Side-chain changes in a minibinder directed at a TIGR01244 family protein

An asparagine on the C-terminal helix of the target, a TIGR01244 family protein from Betaproteobacteria, placed a polar amide in the middle of the site studied here. To one side of it lay a leucine-rich patch, and to the other a run of small residues where a loop entered the helix. The binder was a helical minibinder of 76 residues.

Target sequence: MSVSIISHNSDFGTTGQIFQEDIPEIVAAGYQTVIDNRPDFEGGLDQPQHTDIEEAVKSAGLTFAYLPVISGQITLAQVQQMAELLDTLPKPILAFCRSGARSTNLYQLALQLG

Starting binder sequence: MDLRALAQEIGRRLRRRARGVEPRRARRILATYGRGARALAQFKRQHPDVADGEFANAYGVLEQIILQYIERAKRQ

All structures and effects on binding described here were estimated by computation and would have to be confirmed by experiment.

In the starting model, that asparagine, Asn105, lay against Phe43 from the binder's second helix and Ala58 from its third. Binder Val61, Leu62 and Ile65 covered the surface around target Leu76, Leu109, Gln112 and Leu113, while binder Glu54 and Asn57 hydrogen-bonded to the target loop from Ser71 to Ile74. Each variant was made from, and compared with, the best design up to that point, called the parent sequence. All changes were in the binder.

Changing His47 to Phe was predicted to be tolerated, with no clear gain. The histidine, in a binder loop, had only grazed target Ile6, whereas the phenylalanine lay across Ser99, Gly100, Ala101 and Thr104. Binder Ala39 and Phe55 gained contacts, but Phe43 exchanged target Ala101 and Asn105 for Gln108, and binder Glu54 lost its hydrogen bond to the target backbone at Gly72. The gains and losses may have cancelled, and the change was not kept.

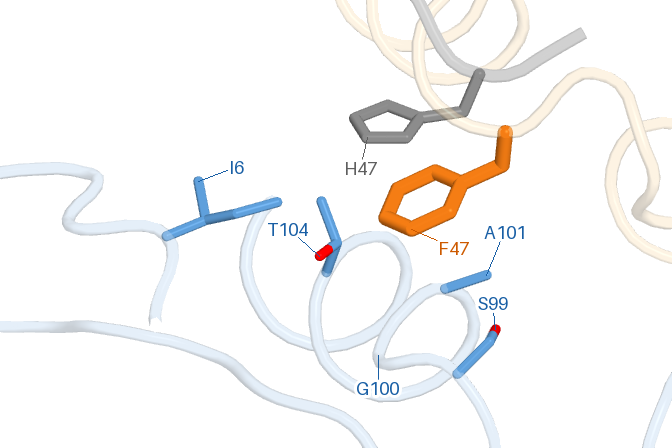
His47 to Phe beside target Ile6, Ser99, Gly100, Ala101 and Thr104, with the old side chain in gray, the new one in orange and target residues in blue. These views use one predicted model apiece and draw its polar contacts as dashes; only those that persist from model to model count as bonds in the text.

Ile65 to Val, in the third helix, was predicted to destabilize the complex severely. Isoleucine had reached target Leu76, Leu109, Gln112 and Leu113, but valine, one carbon shorter, retained only Gln112 and Leu113. Even this conservative change probably left part of the hydrophobic patch uncovered, and the parent sequence kept isoleucine.

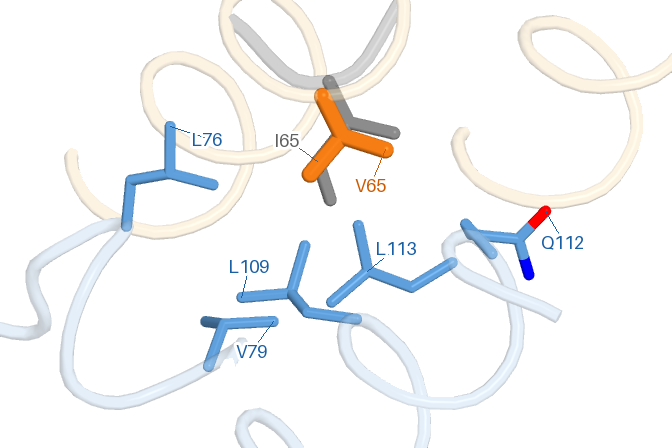
Ile65 to Val, with target Leu76, Val79, Leu109, Gln112 and Leu113.

One helical turn further on, Tyr69 to Lys was predicted to stabilize the complex. Tyrosine had hydrogen-bonded to the backbone of target Gln112 and Leu113, and lysine extended this bonding to Gly114. The end of a helix exposes carbonyl oxygens and carries partial negative charge, which plausibly suited a flexible, positively charged donor. This variant became the parent sequence.

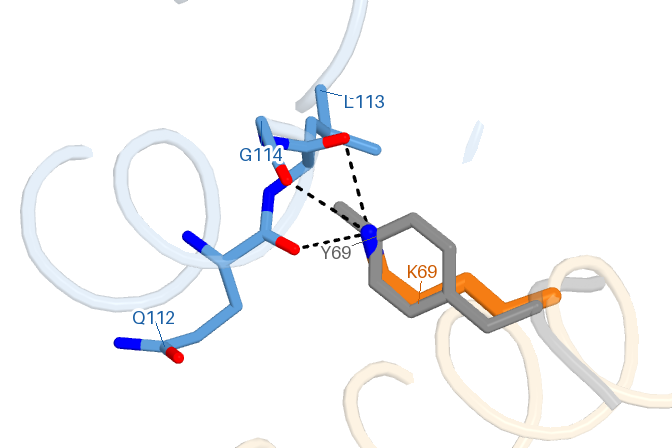
Tyr69 to Lys, with target Gln112, Leu113 and Gly114.

A variant combining Phe55 to Ser with Lys69 to Tyr was predicted to be damaging. Serine gave up the faint contact that Phe55, in the third helix, had made with target Asn105, and tyrosine lost the bond to Gly114. Binder Glu54 also made less contact with target Ser71 and Gly72. Undoing the lysine could have been enough to explain the result, so the effect of serine remained uncertain. Neither change was retained.

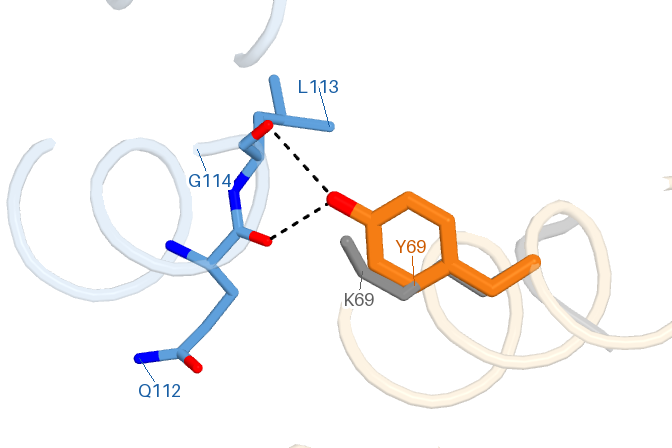
Lys69 to Tyr beside target Gln112, Leu113 and Gly114.

Together, Ile65 to His and Lys69 to Glu were predicted to destabilize the complex. The more polar histidine still met target Leu76 and Leu113 but lost Leu109 and Gln112. Glutamate, which in its charged form cannot donate hydrogen bonds to carbonyl groups, made no lasting contact with the target. Either loss could have contributed, and the pair was set aside.

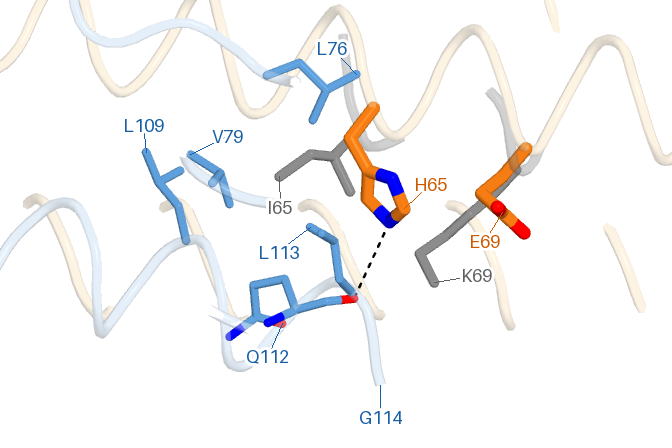
Ile65 to His and Lys69 to Glu, with target Leu76, Val79, Leu109 and Gln112 through Gly114.

Phe43 to His, paired with Ala58 to Leu, was predicted to be highly damaging. Histidine stayed against target Ala101 and Thr104 and formed a hydrogen bond to Asn105, while leucine reached beyond Asn105 to Ile74 and Leu109. Elsewhere, however, binder Val50 left target Ala101, and binder Glu54 lost its hydrogen bonds to Ser71 and Gly72, merely resting against the latter. The larger leucine may have displaced neighboring parts of the interface, although the two changes could not be separated. The parent sequence was unchanged.

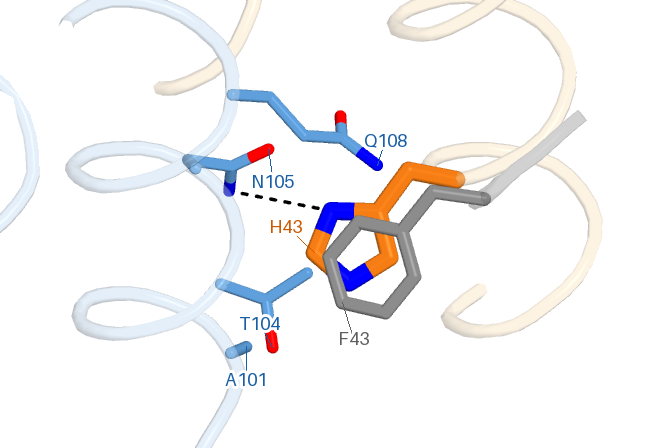
Phe43 to His, with target Ala101, Thr104, Asn105 and Gln108.

For Gln68 to Ala with Lys69 to Tyr, the prediction was a strong destabilization of the complex. Alanine removed the contact between Gln68, in the third helix, and target Leu76, and tyrosine again failed to bond to Gly114. These modest losses did not readily explain so large an effect. The variant was discarded.

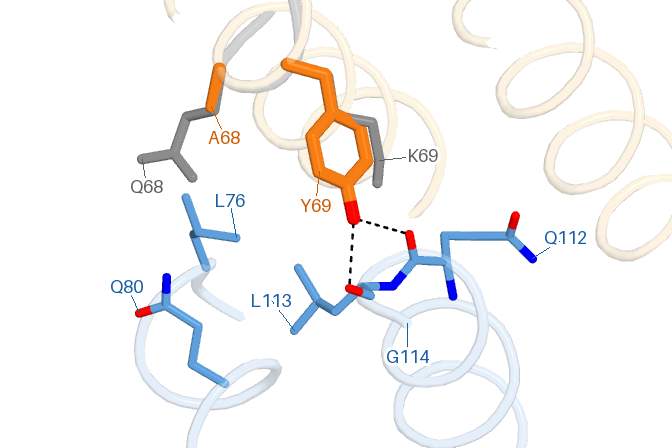
Lys69 to Tyr and Gln68 to Ala, with target Leu76, Gln80, Gln112, Leu113 and Gly114.

Thr32 to Leu in the second helix and Val61 to His in the third were jointly predicted to be very damaging. Threonine had only brushed target Gln112, whereas valine had nestled among Ile74, Thr75, Leu76 and Leu109. The variant could not be placed reliably on the target, so its contacts were unknown, and it was dropped. A larger, polar ring in the valine's snug position was a plausible cause, but it was not tested alone.

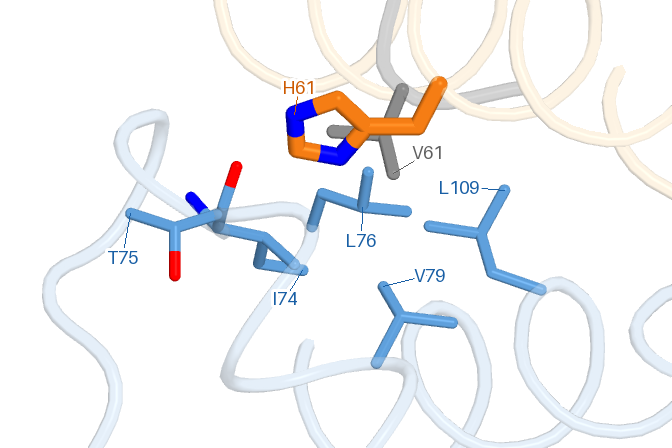
Val61 to His, with target Ile74, Thr75, Leu76, Val79 and Leu109.

The loop change Val50 to Lys was predicted to destabilize the complex greatly. Like valine, lysine touched target Ala101, and it added a hydrogen bond to the backbone of Ser99, so the contacts did not account for the outcome. One possibility was that partly burying a charge cost more than the new bond returned. Valine remained in the parent sequence.

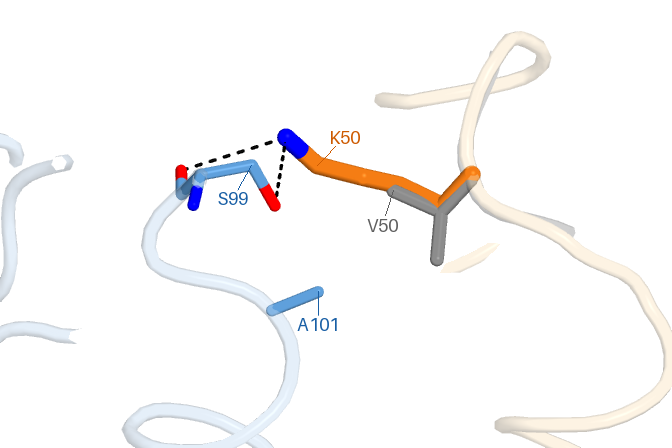
Val50 to Lys beside target Ser99 and Ala101.

Val50 to Ile, made together with Gln68 to Arg, was predicted to be tolerated but no better than the parent sequence. Isoleucine preserved the nonpolar contact with target Ala101. Arginine only skimmed target Leu76 and Gln80, where glutamine had rested on Leu76. The interface appeared to accommodate both changes, but neither was carried forward.

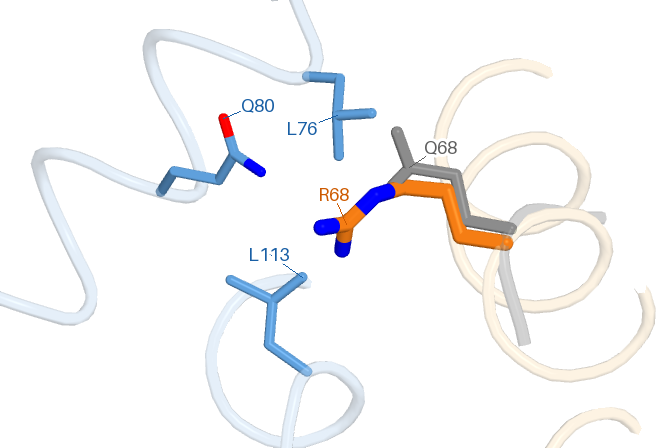
Gln68 to Arg, with target Leu76, Gln80 and Leu113.

The combination of Ala31 to Arg and His47 to Phe was predicted to be advantageous. Position 31, in the second helix, made no persistent target contact with either side chain. Phenylalanine replaced the histidine's marginal contact at target Ile6 with packing against Gly100, Ala101 and Thr104, whose small size leaves room for a flat ring. Binder Ala39 reached target Gln108, and binder Phe43 shifted from Ala101 and Asn105 to His8 and Gln108, while Glu54 again lost its bond to target Gly72. Because Phe47 alone had been neutral in the starting design, the benefit could not be assigned to it. An indirect effect of Arg31, or the presence of Lys69, may have mattered. Both changes entered the parent sequence.

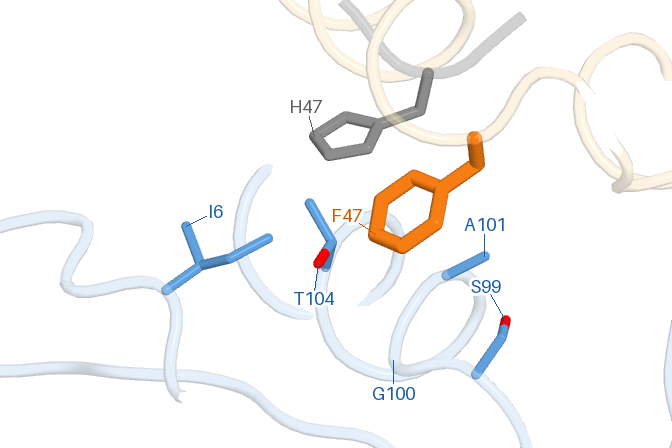
His47 to Phe, with target Ile6, Ser99, Gly100, Ala101 and Thor104.

Gly53 to Ala, in the third helix, was predicted to leave the stability of the complex essentially unchanged. Neither residue engaged the target consistently. Alanine generally favors a helix more than glycine does, but no benefit was apparent here, and glycine stayed.

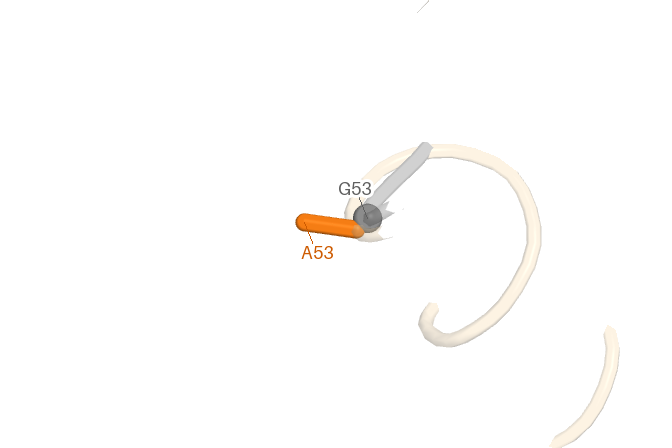
Gly53 to Ala, with no target residue near enough to be drawn.

Changing Ala58 to Thr was predicted to be damaging. Threonine kept the alanine's contact with target Asn105, added a hydrogen bond to it and touched Leu109, while binder Ala39 lost target Gln108. As in the earlier leucine variant, extra contacts at this position accompanied a poorer result, which suggested that a small residue allowed the helices to sit closely together. Alanine was retained.

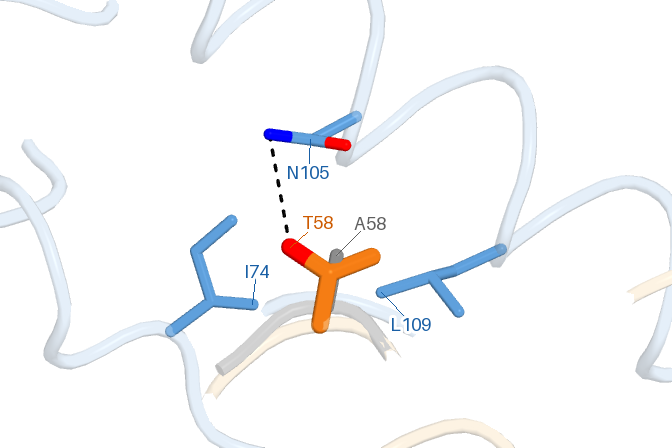
Ala58 to Thr, with target Ile74, Asn105 and Leu109.

A variant carrying Glu54 to Thr and Val61 to Tyr was predicted to destabilize the complex severely. In the parent sequence, Glu54 had hydrogen-bonded to target Ser71, and Val61 had filled the space among Ile74, Thr75, Leu76 and Leu109. No dependable arrangement of the altered complex emerged, and the variant was rejected. This echoed the histidine variant and pointed to limited room at position 61, although the loss of glutamate could also have contributed.

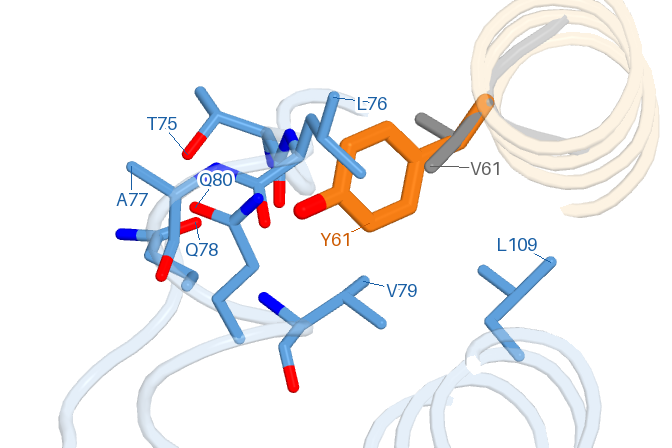
Val61 to Tyr, with the variant laid onto the earlier design's pose beside target Thr75 through Gln80 and Leu109.

Lys69 to Leu was predicted to destabilize the complex. In this parent sequence, lysine bonded to the backbone of target Gln112 and Gly114. Leucine, with no side-chain donor, found no stable contact, and binder Phe43 also parted from target His8. The result supported the inference that the end of the target helix favored a hydrogen-bond donor, and lysine was kept.

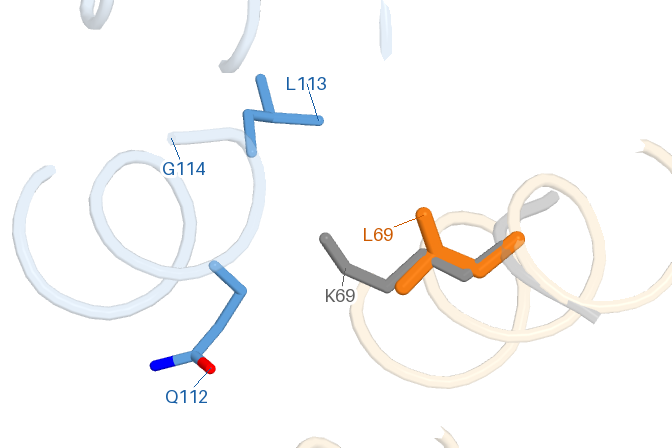
Lys69 to Leu beside target Gln112, Leu113 and Gly114.

On its own, Gln68 to Ala was predicted to be tolerated, without advantage, and it was not adopted. Glutamine now made only glancing contact with target Leu76, so little was lost on shortening it. The large penalty seen when this change accompanied Lys69 to Tyr may therefore have depended on the tyrosine, or on the closer contact that Gln68 made in the earlier parent sequence.

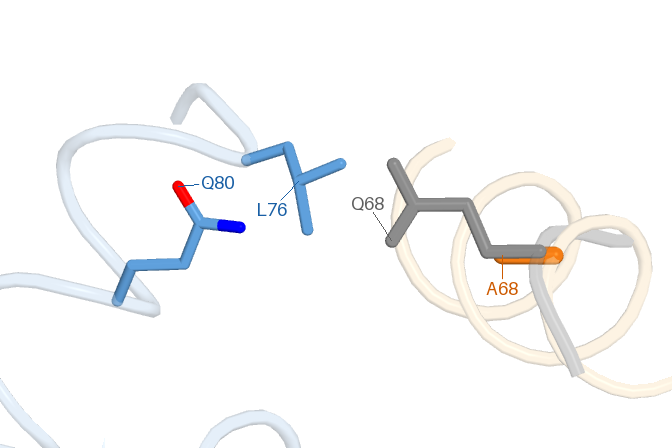
Gln68 to Ala, with target Leu76 and Gln80.

Phe43 to Ser, in the second helix, was predicted to stabilize the complex. The ring's contacts with target His8, Thr104 and Gln108 gave way to a hydrogen bond from serine to Asn105, and binder Leu40 came to rest against the same asparagine. With Phe47 already covering target Thr104, the ring at position 43 may have become dispensable. Histidine had also bonded to Asn105, in a variant that fared poorly, so the bond alone did not guarantee a gain, and the small size of serine may have helped. The change was kept.

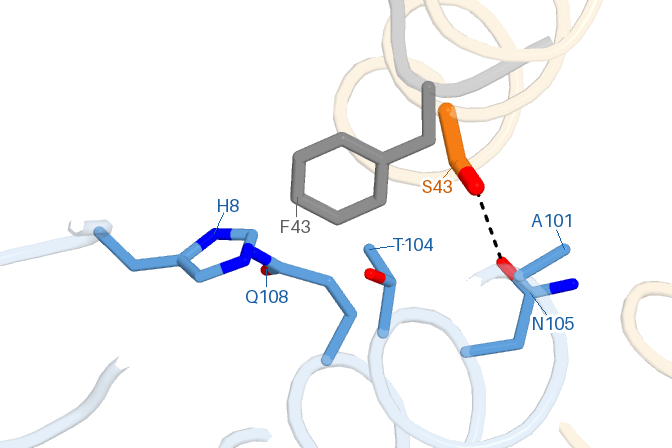
Phe43 to Ser, with target His8, Ala101, Thr104, Asn105 and Gln108.

This variant was the best design overall, differing from the start by Ala31 to Arg, Phe43 to Ser, His47 to Phe and Tyr69 to Lys. It was predicted to form a far more stable complex than the starting design, and its interface was modelled with confidence.

Final binder sequence: MDLRALAQEIGRRLRRRARGVEPRRARRILRTYGRGARALAQSKRQFPDVADGEFANAYGVLEQIILQKIERAKRQ

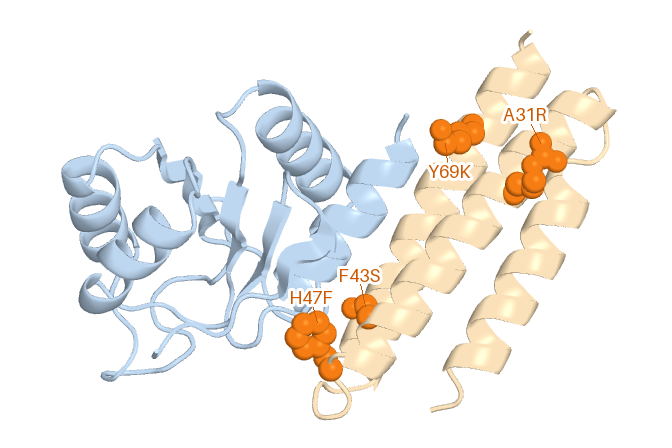
The whole final complex, with the target in pale blue, the binder in pale orange and the side chains that differ from the start as orange spheres.

Taken together, the predictions favored a binder with closely fitted aliphatic residues on the target's leucine patch: a compact valine at 61 and a full-length isoleucine at 65, with Leu62 alongside. Around target Asn105 they favored small side chains, namely alanine at binder position 58 and, with Phe47 present, a hydrogen-bonding serine at 43. At the edges, the preferred binder placed an aromatic ring at 47 and a nonpolar residue at 50 near target Ala101, and a positively charged donor at 69 against the end of the target helix. Binder Glu54 and Asn57 bonded to the target loop from Ser71 to Ile74, although neither was tested alone. The predictions argued against shortening position 65, placing lysine at 50, removing the donor at 69 and enlarging 58 or, on the evidence of paired changes, 61. Added contacts were not in themselves a sign of stronger predicted binding.